# Editing a nanobody against a HicB family antitoxin

The target is a type II toxin-antitoxin system HicB family antitoxin from Pseudomonadota.

Target sequence: MNNKMTYAGFYNDKHGVTMLARVVLDGWLFGFIPDTEDCAGWQLGQMQALTEKIEAEWDKYGNLPSRLPPELRERHTALYKMAVDRAREKGWDPELGEDE

Starting nanobody, numbered sequentially along its chain: QVQLVESGGGLVQPGGSLRLSCAASGFPFSSHNMIWVRQAPGKGPEWIAYIDSDGSVMRDDSTKGRFTISRDNAKNTLYLQMTSLKPEDTALYYCARFDFYRLQIDYRGPGTQVTVSS

Co-folded model of the target and the binder:
Amino acid sequence: MNNKMTYAGFYNDKHGVTMLARVVLDGWLFGFIPDTEDCAGWQLGQMQALTEKIEAEWDKYGNLPSRLPPELRERHTALYKMAVDRAREKGWDPELGEDE
Amino acid sequence: QVQLVESGGGLVQPGGSLRLSCAASGFPFSSHNMIWVRQAPGKGPEWIAYIDSDGSVMRDDSTKGRFTISRDNAKNTLYLQMTSLKPEDTALYYCARFDFYRLQIDYRGPGTQVTVSS
Repeated sequence: MNNKMTYAGFYNDKHGVTMLARVVLDGWLFGFIPDTEDCAGWQLGQMQALTEKIEAEWDKYGNLPSRLPPELRERHTALYKMAVDRAREKGWDPELGEDE
Repeated sequence: QVQLVESGGGLVQPGGSLRLSCAASGFPFSSHNMIWVRQAPGKGPEWIAYIDSDGSVMRDDSTKGRFTISRDNAKNTLYLQMTSLKPEDTALYYCARFDFYRLQIDYRGPGTQVTVSS
């Protein structure tokens, strides 16, 4: 077998707000995946294809959250706050223990 | 110059464990995605486990959780912890730098042999 590697999904990603976790968050942000989908069981090719769609969408906004339309900007802030809060609740400490 | 050097292979009995290491140099290891690949004689390469620069992993379900990829960015080292080894795990194991956008290996090490036999 060549490969069937899969992602554990955003809700099972125990490594904090990782690169793959951010792919899910932005997929939700831009509506490329439904809010019931956290990419559990997705293969590398599926995650990469979603990443390409996300990057094409970010290009429209200069790759800056501050350039998002107000509704998307508020959604971006809410999604990433949720992700950080969830990660910290599970013991993730990205740069710190000192941030507080 | 990019270097990846694997170690930790050898002969082990069925049911045994091995920890493979991959020492990286010549590039910013902490900012690169990495993969373990195995290749048995006469067979195609098999991607076993992937880890992004932030430590998130993807693994081959066919190994049923027996193999765990990890990294220590401070030591520029990638690891593969192998448990409950079976004769069918016999292969050359190598680490590789992975280009996520192209879904391709862009550099690999020479590999370390794992032989599982009575």

Every structure and every change in binding here is computed, and none is confirmed by measurement.

## D54N, R59S and F98W

Problem: Is the combination of D54N, R59S and F98W harmful or helpful?

Solution: Very harmful, the prediction says, so the starting nanobody remains the parent sequence. In its CDR2, D54 forms a salt bridge with target R22 and a hydrogen bond to the backbone of target M19, while R59 pairs backbones with target T6. In CDR3, F98 rests on target L44. The design cannot be placed reliably on the target, leaving the responsible edit unknown.

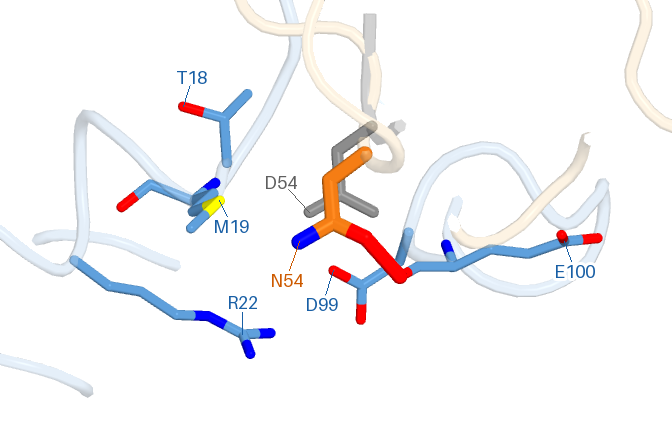
D54N beside target T18, M19 and R22, with the old side chain gray, the new one orange and target residues blue. These views use one predicted model apiece and draw its polar contacts as dashes; the description keeps to bonds found in a majority of the models.

## F98L and F100M

Problem: Any binding penalty from F98L with F100M?

Solution: Yes, a predicted penalty, and both edits are dropped. These CDR3 phenylalanines share target L44, and F100 also covers target L20, M47, Q48 and T51. The replacements are hydrophobic too, so the flat shape of a ring may matter at one site or both, though their own contacts are uncertain.

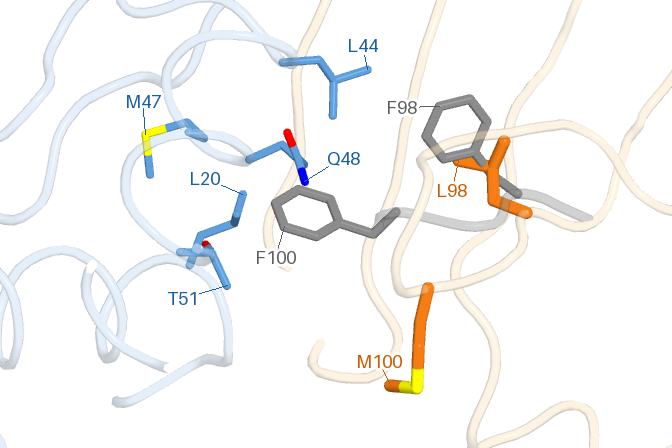
F100M and F98L overlaid on the parent's pose, near target L20, L44, M47, Q48 and T51.

## M58L and Y101A

Problem: Assuming the design with M58L and Y101A were built, would it beat the parent sequence at binding?

Solution: Most likely, yes, by prediction, and it becomes the parent sequence. In CDR2, L58 keeps the methionine's contacts with target M5, T6, Y7, Q43 and L44, missing only target L20. In CDR3, A101 gives up the tyrosine's contact with target T51 and hydrogen bond to target E55, but its backbone still bonds to target Q48. Lost contacts hardly explain a gain. Perhaps the less flexible leucine costs less to hold still, but neither edit is isolated.

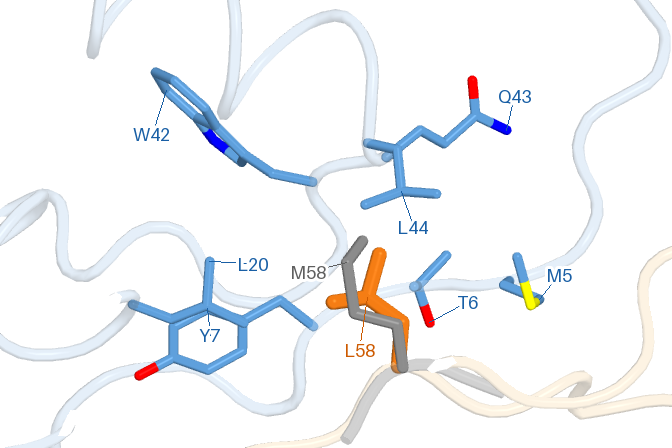
M58L among target M5, T6, Y7, L20, Q43 and L44.

## F100I and L103Y

Problem: How is the thermodynamic favourability of binding affected by F100I and L103Y?

Solution: It is predicted to fall sharply, so the parent sequence stands. In CDR3, F100 and L103 both lie against the target helix carrying L44 and Q48, with L103 over target G45. No dependable complex emerges. Isoleucine may cover too little of the helix, or tyrosine may be too large for the leucine's place.

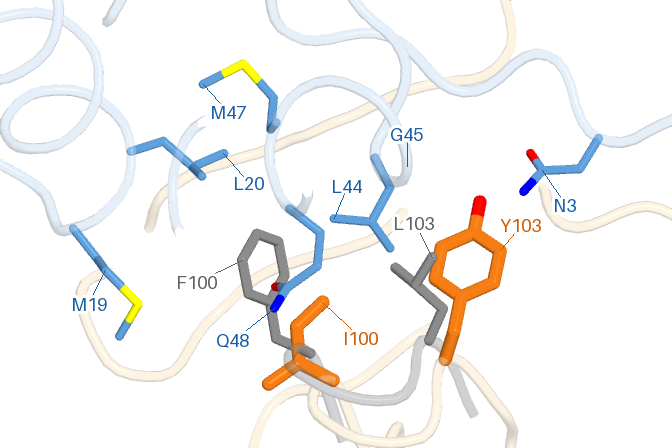
F100I and L103Y with target M19, L20, L44, G45, M47 and Q48.

## G55S, R59K and F98R

Problem: Are G55S, R59K and F98R together harmful or helpful?

Solution: Strongly harmful in the model, and none is kept. The nanobody adopts a different pose. In CDR2, S55 loses the glycine's backbone hydrogen bond to target H15, and K59 pairs with the backbone of target K4 instead of T6. In CDR3, R98 touches target M19, where the phenylalanine touches target L44. A charge may be unwelcome beside that leucine, although any of the edits could drive the shift.

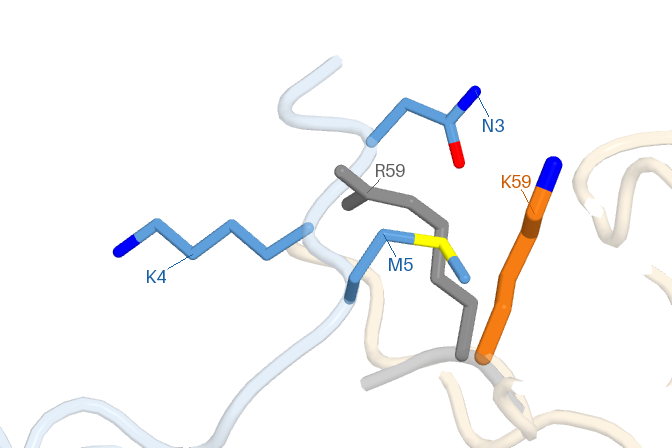
R59K near target N3, K4 and M5, with the parent laid onto this design's pose.

## D54G

Problem: Any binding penalty from D54G?

Solution: None; it is a predicted bonus, and G54 joins the parent sequence. This CDR2 glycine only grazes target H15 and T18, surrendering the salt bridge to target R22 and the hydrogen bond to the backbone of target M19. However, binder D52 now makes that hydrogen bond. Plausibly, removing one of two nearby negative charges lets the other settle against the backbone, or glycine eases the turn of the loop. The salt bridge appears dispensable.

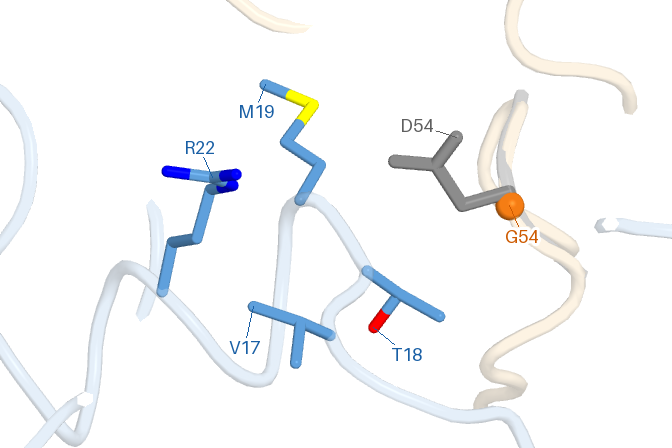
D54G beside target V17, T18, M19 and R22.

## N33V, S56V and L103T

Problem: If N33V, S56V and L103T were built in, would the design outbind the parent sequence?

Solution: Probably not; it is expected to fall far short, and is set aside. In the parent, CDR1 N33 brushes target M19, CDR2 S56 hydrogen-bonds to target D13 and T18, and CDR3 L103 covers target L44, G45 and Q48. The new arrangement is uncertain, but V56 has no hydroxyl for those bonds and T103 offers less nonpolar surface. Either could contribute.

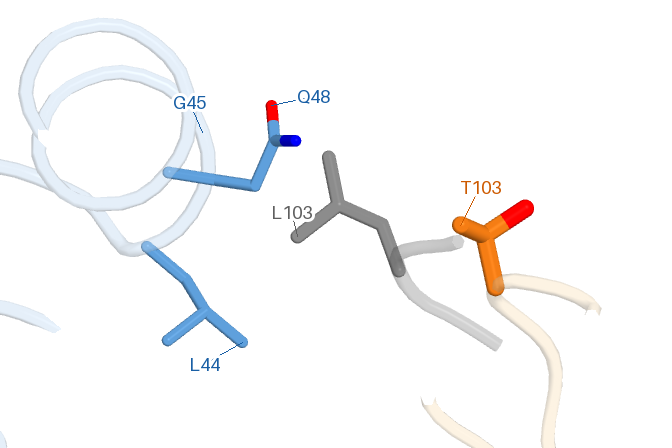
L103T overlaid on the parent's pose, facing target L44, G45 and Q48.

## P28T

Problem: What does P28T do to the favourability of binding?

Solution: It is about unaffected in the calculation, and the parent sequence keeps P28. Neither proline nor threonine at this CDR1 position makes lasting contact with the target, which probably explains the indifference.

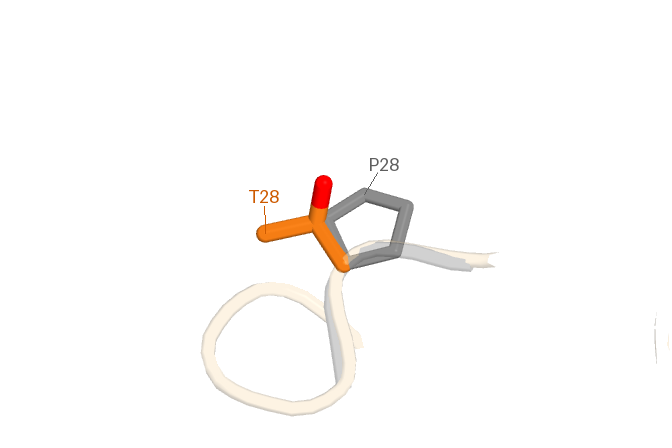
P28T, with no target residue close enough to be drawn.

## N33L, G55S and V57W

Problem: Is the set N33L, G55S and V57W harmful or helpful?

Solution: Very harmful to predicted binding, so it is discarded. All three parent residues approach the target only lightly: N33 near target M19, G55 near target H15 and T18, and CDR2 V57 near target T6, Y7, A8 and L20. Light contact need not mean spare room. The replacements may crowd the interface or distort CDR2, but there is no trustworthy structure to tell us.

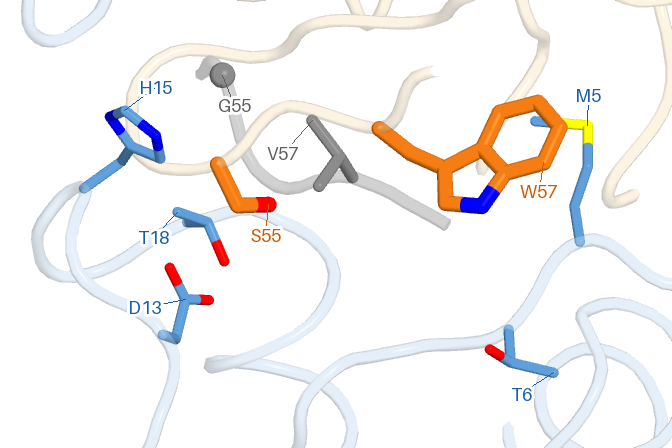
V57W and G55S near target M5, T6, D13, H15 and T18.

## F100A and A101E

Problem: Do F100A and A101E carry any binding penalty?

Solution: Yes, a large computed one, and the parent sequence is unchanged. Alanine removes the CDR3 ring that spans target M19, L44, M47, Q48 and T51. Binder E101 could also bring a negative charge near target E52 and E55. Both lost packing and repulsion are reasonable guesses, since the design's placement is unresolved.

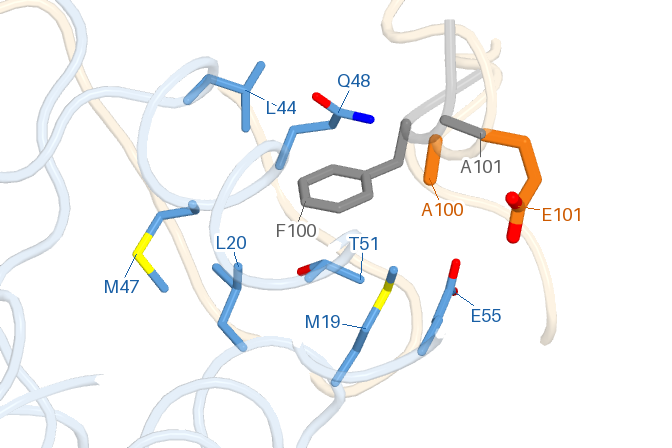
F100A and A101E overlaid on the parent's pose, with target M19, L44, M47, Q48, T51 and E55.

## L58I, R59M and F100S

Problem: Would a nanobody built with L58I, R59M and F100S beat the parent sequence at binding?

Solution: Probably not; the prediction puts it far behind, and no edit is carried forward. In the parent, L58 nestles between target M5 to Y7 and target Q43 and L44. R59 bonds to target T6 through its backbone, which methionine could also do in principle. A small polar serine in place of the F100 ring is a natural suspect, but without a reliable pose we cannot separate it from the other edits.

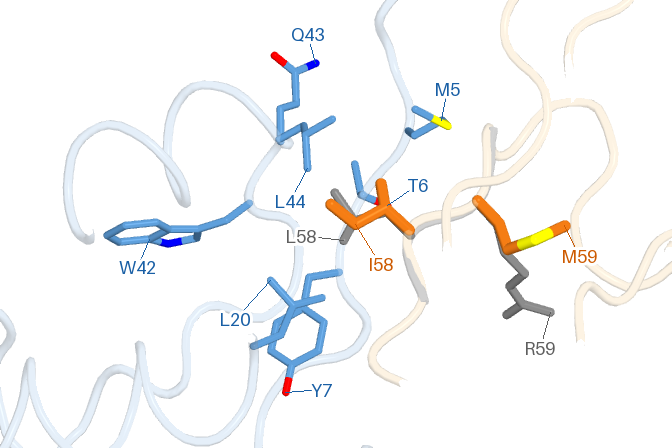
L58I and R59M overlaid on the parent's pose, beside target M5, T6, Y7, Q43 and L44.

## D99N, A101M and Q104T

Problem: How does the thermodynamic favourability of binding respond to D99N, A101M and Q104T?

Solution: It goes up in the model, and all three CDR3 edits enter the parent sequence. M101 retains the backbone hydrogen bond to target Q48 and lays its long, uncharged side chain along target T51, E52 and E55. Binder positions 99 and 104 have no persistent target contact before or after. The added packing is a possible cause, but the other edits may help by shaping the loop or changing its charge.

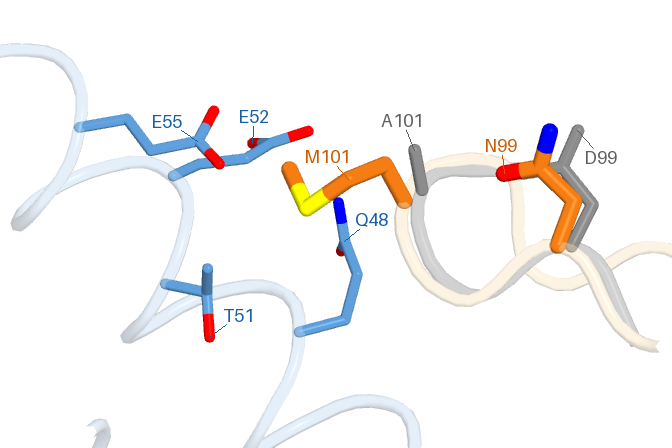
A101M and D99N with target Q48, T51, E52 and E55.

## Y50A, D52F and M101L

Problem: Taken together, are Y50A, D52F and M101L harmful or helpful?

Solution: Severely harmful, as computed, and the parent sequence stays. In CDR2, A50 still touches target M5 but no longer reaches target L44. F52 remains against target M19 and L20, yet its ring cannot accept their backbone hydrogen bonds as aspartate does. L101 loses target E52, and the unedited binder L58 loses target Y7 and Q43. The damage looks spread across the interface.

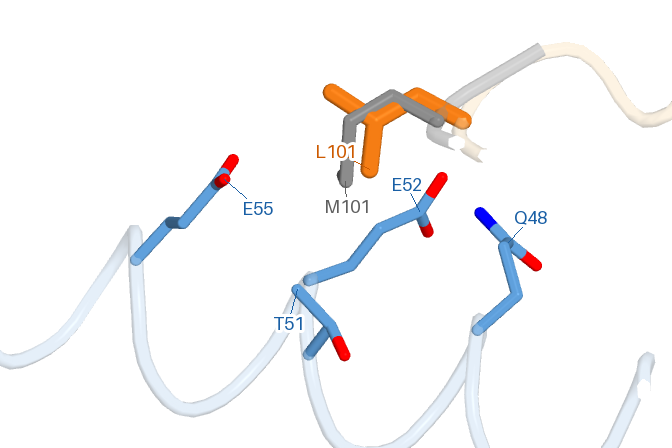
M101L beside target Q48, T51, E52 and E55.

## N33W

Problem: Any binding penalty from N33W?

Solution: Yes, a heavy predicted penalty, so N33 stays. This CDR1 asparagine only skims target M19, yet replacing it with tryptophan is enough to leave the nanobody without a convincing pose. The likeliest reading is that the large indole has no room here.

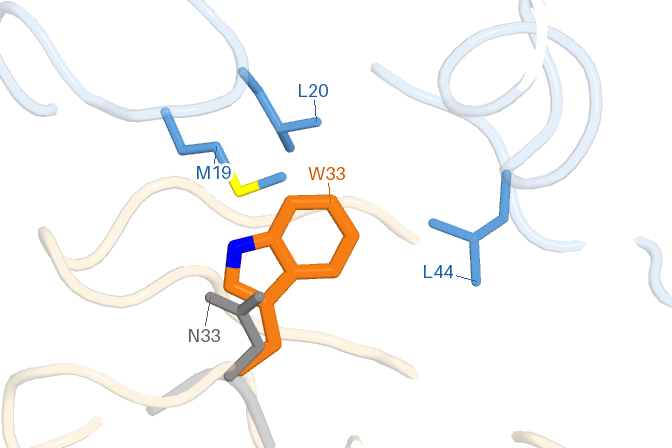
N33W overlaid on the parent's pose, near target M19, L20 and L44.

## D52F and G55N

Problem: Assuming the design with D52F and G55N were made, would it bind better than the parent sequence?

Solution: Probably not; its modelled binding is far weaker, and it is dropped. In the parent, D52 hydrogen-bonds to the backbone of target M19 and L20, and the G55 backbone bonds to target H15. The new contacts cannot be established. Still, phenylalanine lacks the carboxylate, and asparagine may restrict a turn that glycine makes easily.

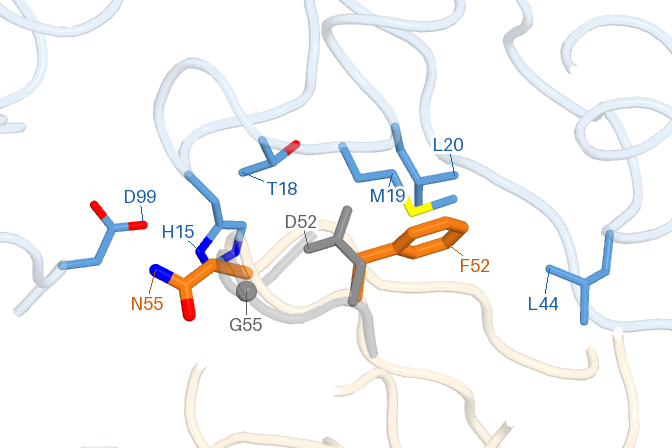
D52F and G55N overlaid on the parent's pose, with target H15, T18, M19 and L20.

## G54L, G55Q and L103M

Problem: How is the favourability of binding affected by G54L, G55Q and L103M?

Solution: It drops steeply in the prediction, and the parent sequence is retained. L54 reaches target M19, while Q55 touches target H15, E98 and D99 but loses the backbone bond to that histidine. Binder S56 now bonds to the backbone of target M19 and L20 in place of binder D52. M103 keeps the leucine's contacts, so suspicion falls on the rearranged CDR2, where new contacts seem a poor trade for the aspartate's hold.

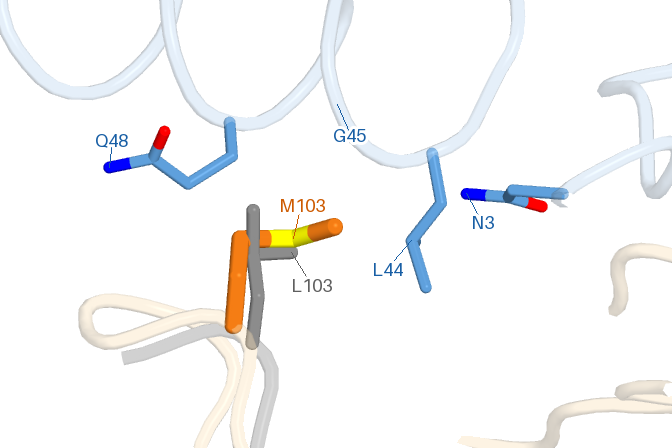
L103M near target N3, L44, G45 and Q48.

## G54D, S56T and L58M

Problem: Is combining G54D, S56T and L58M harmful or helpful?

Solution: Very harmful by prediction, and none of these CDR2 edits is kept. D54 reclaims the backbone of target M19, while binder D52 loses its bonds to target M19 and L20. T56 touches target Y7 and abandons the serine's hydrogen bonds to target D13 and T18. M58 exchanges target Q43 for M47. The disturbed hydrogen bonds probably matter, though no single edit can be blamed.

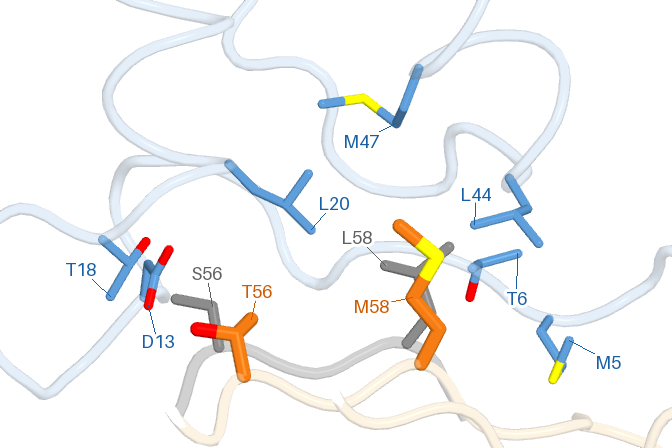
L58M and S56T among target M5, T6, D13, T18, L20, L44 and M47.

## What this target wants from a binder

The best design overall is the one produced by D99N, A101M and Q104T: QVQLVESGGGLVQPGGSLRLSCAASGFPFSSHNMIWVRQAPGKGPEWIAYIDSGGSVLRDDSTKGRFTISRDNAKNTLYLQMTSLKPEDTALYYCARFNFMRLTIDYRGPGTQVTVSS

Relative to the start it carries D54G, M58L, D99N, Y101M and Q104T. Its predicted binding is far better, and its interface is modelled with confidence.

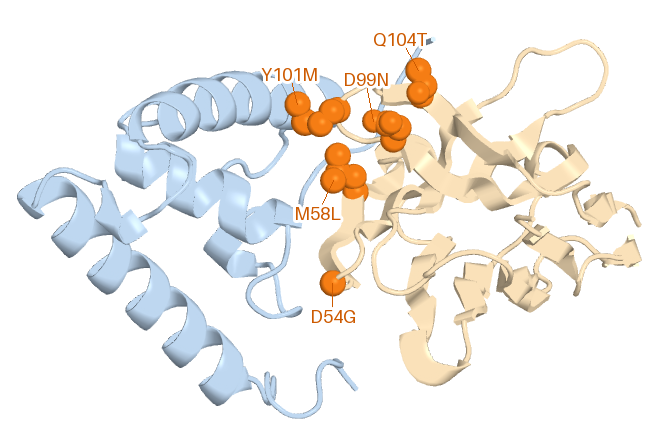
The whole final complex, with the target pale blue, the binder pale orange and side chains that differ from the start as orange spheres.

The predictions favor a hydrophobic cluster around target L44, made by binder W47, Y50, L58, F98, F100 and L103, with the first three also covering target M5. They favor keeping phenylalanine at binder positions 98 and 100 and leucine at 58 and 103. Binder M101 extends the contact along the target helix while its backbone holds target Q48.

In CDR2, they favor small residues and well-placed hydrogen bonds: D52 to the backbone of target M19 and L20, S56 to target D13 and T18, glycines at 54 and 55, and the R59 backbone paired with target T6.

They argue against tryptophan at binder position 33 and aspartate at 54, each compared through a single edit. Less certainly, because the edits come in groups, they also argue against enlarging the CDR2 glycines, making D52 or S56 nonpolar, and replacing the CDR3 phenylalanines.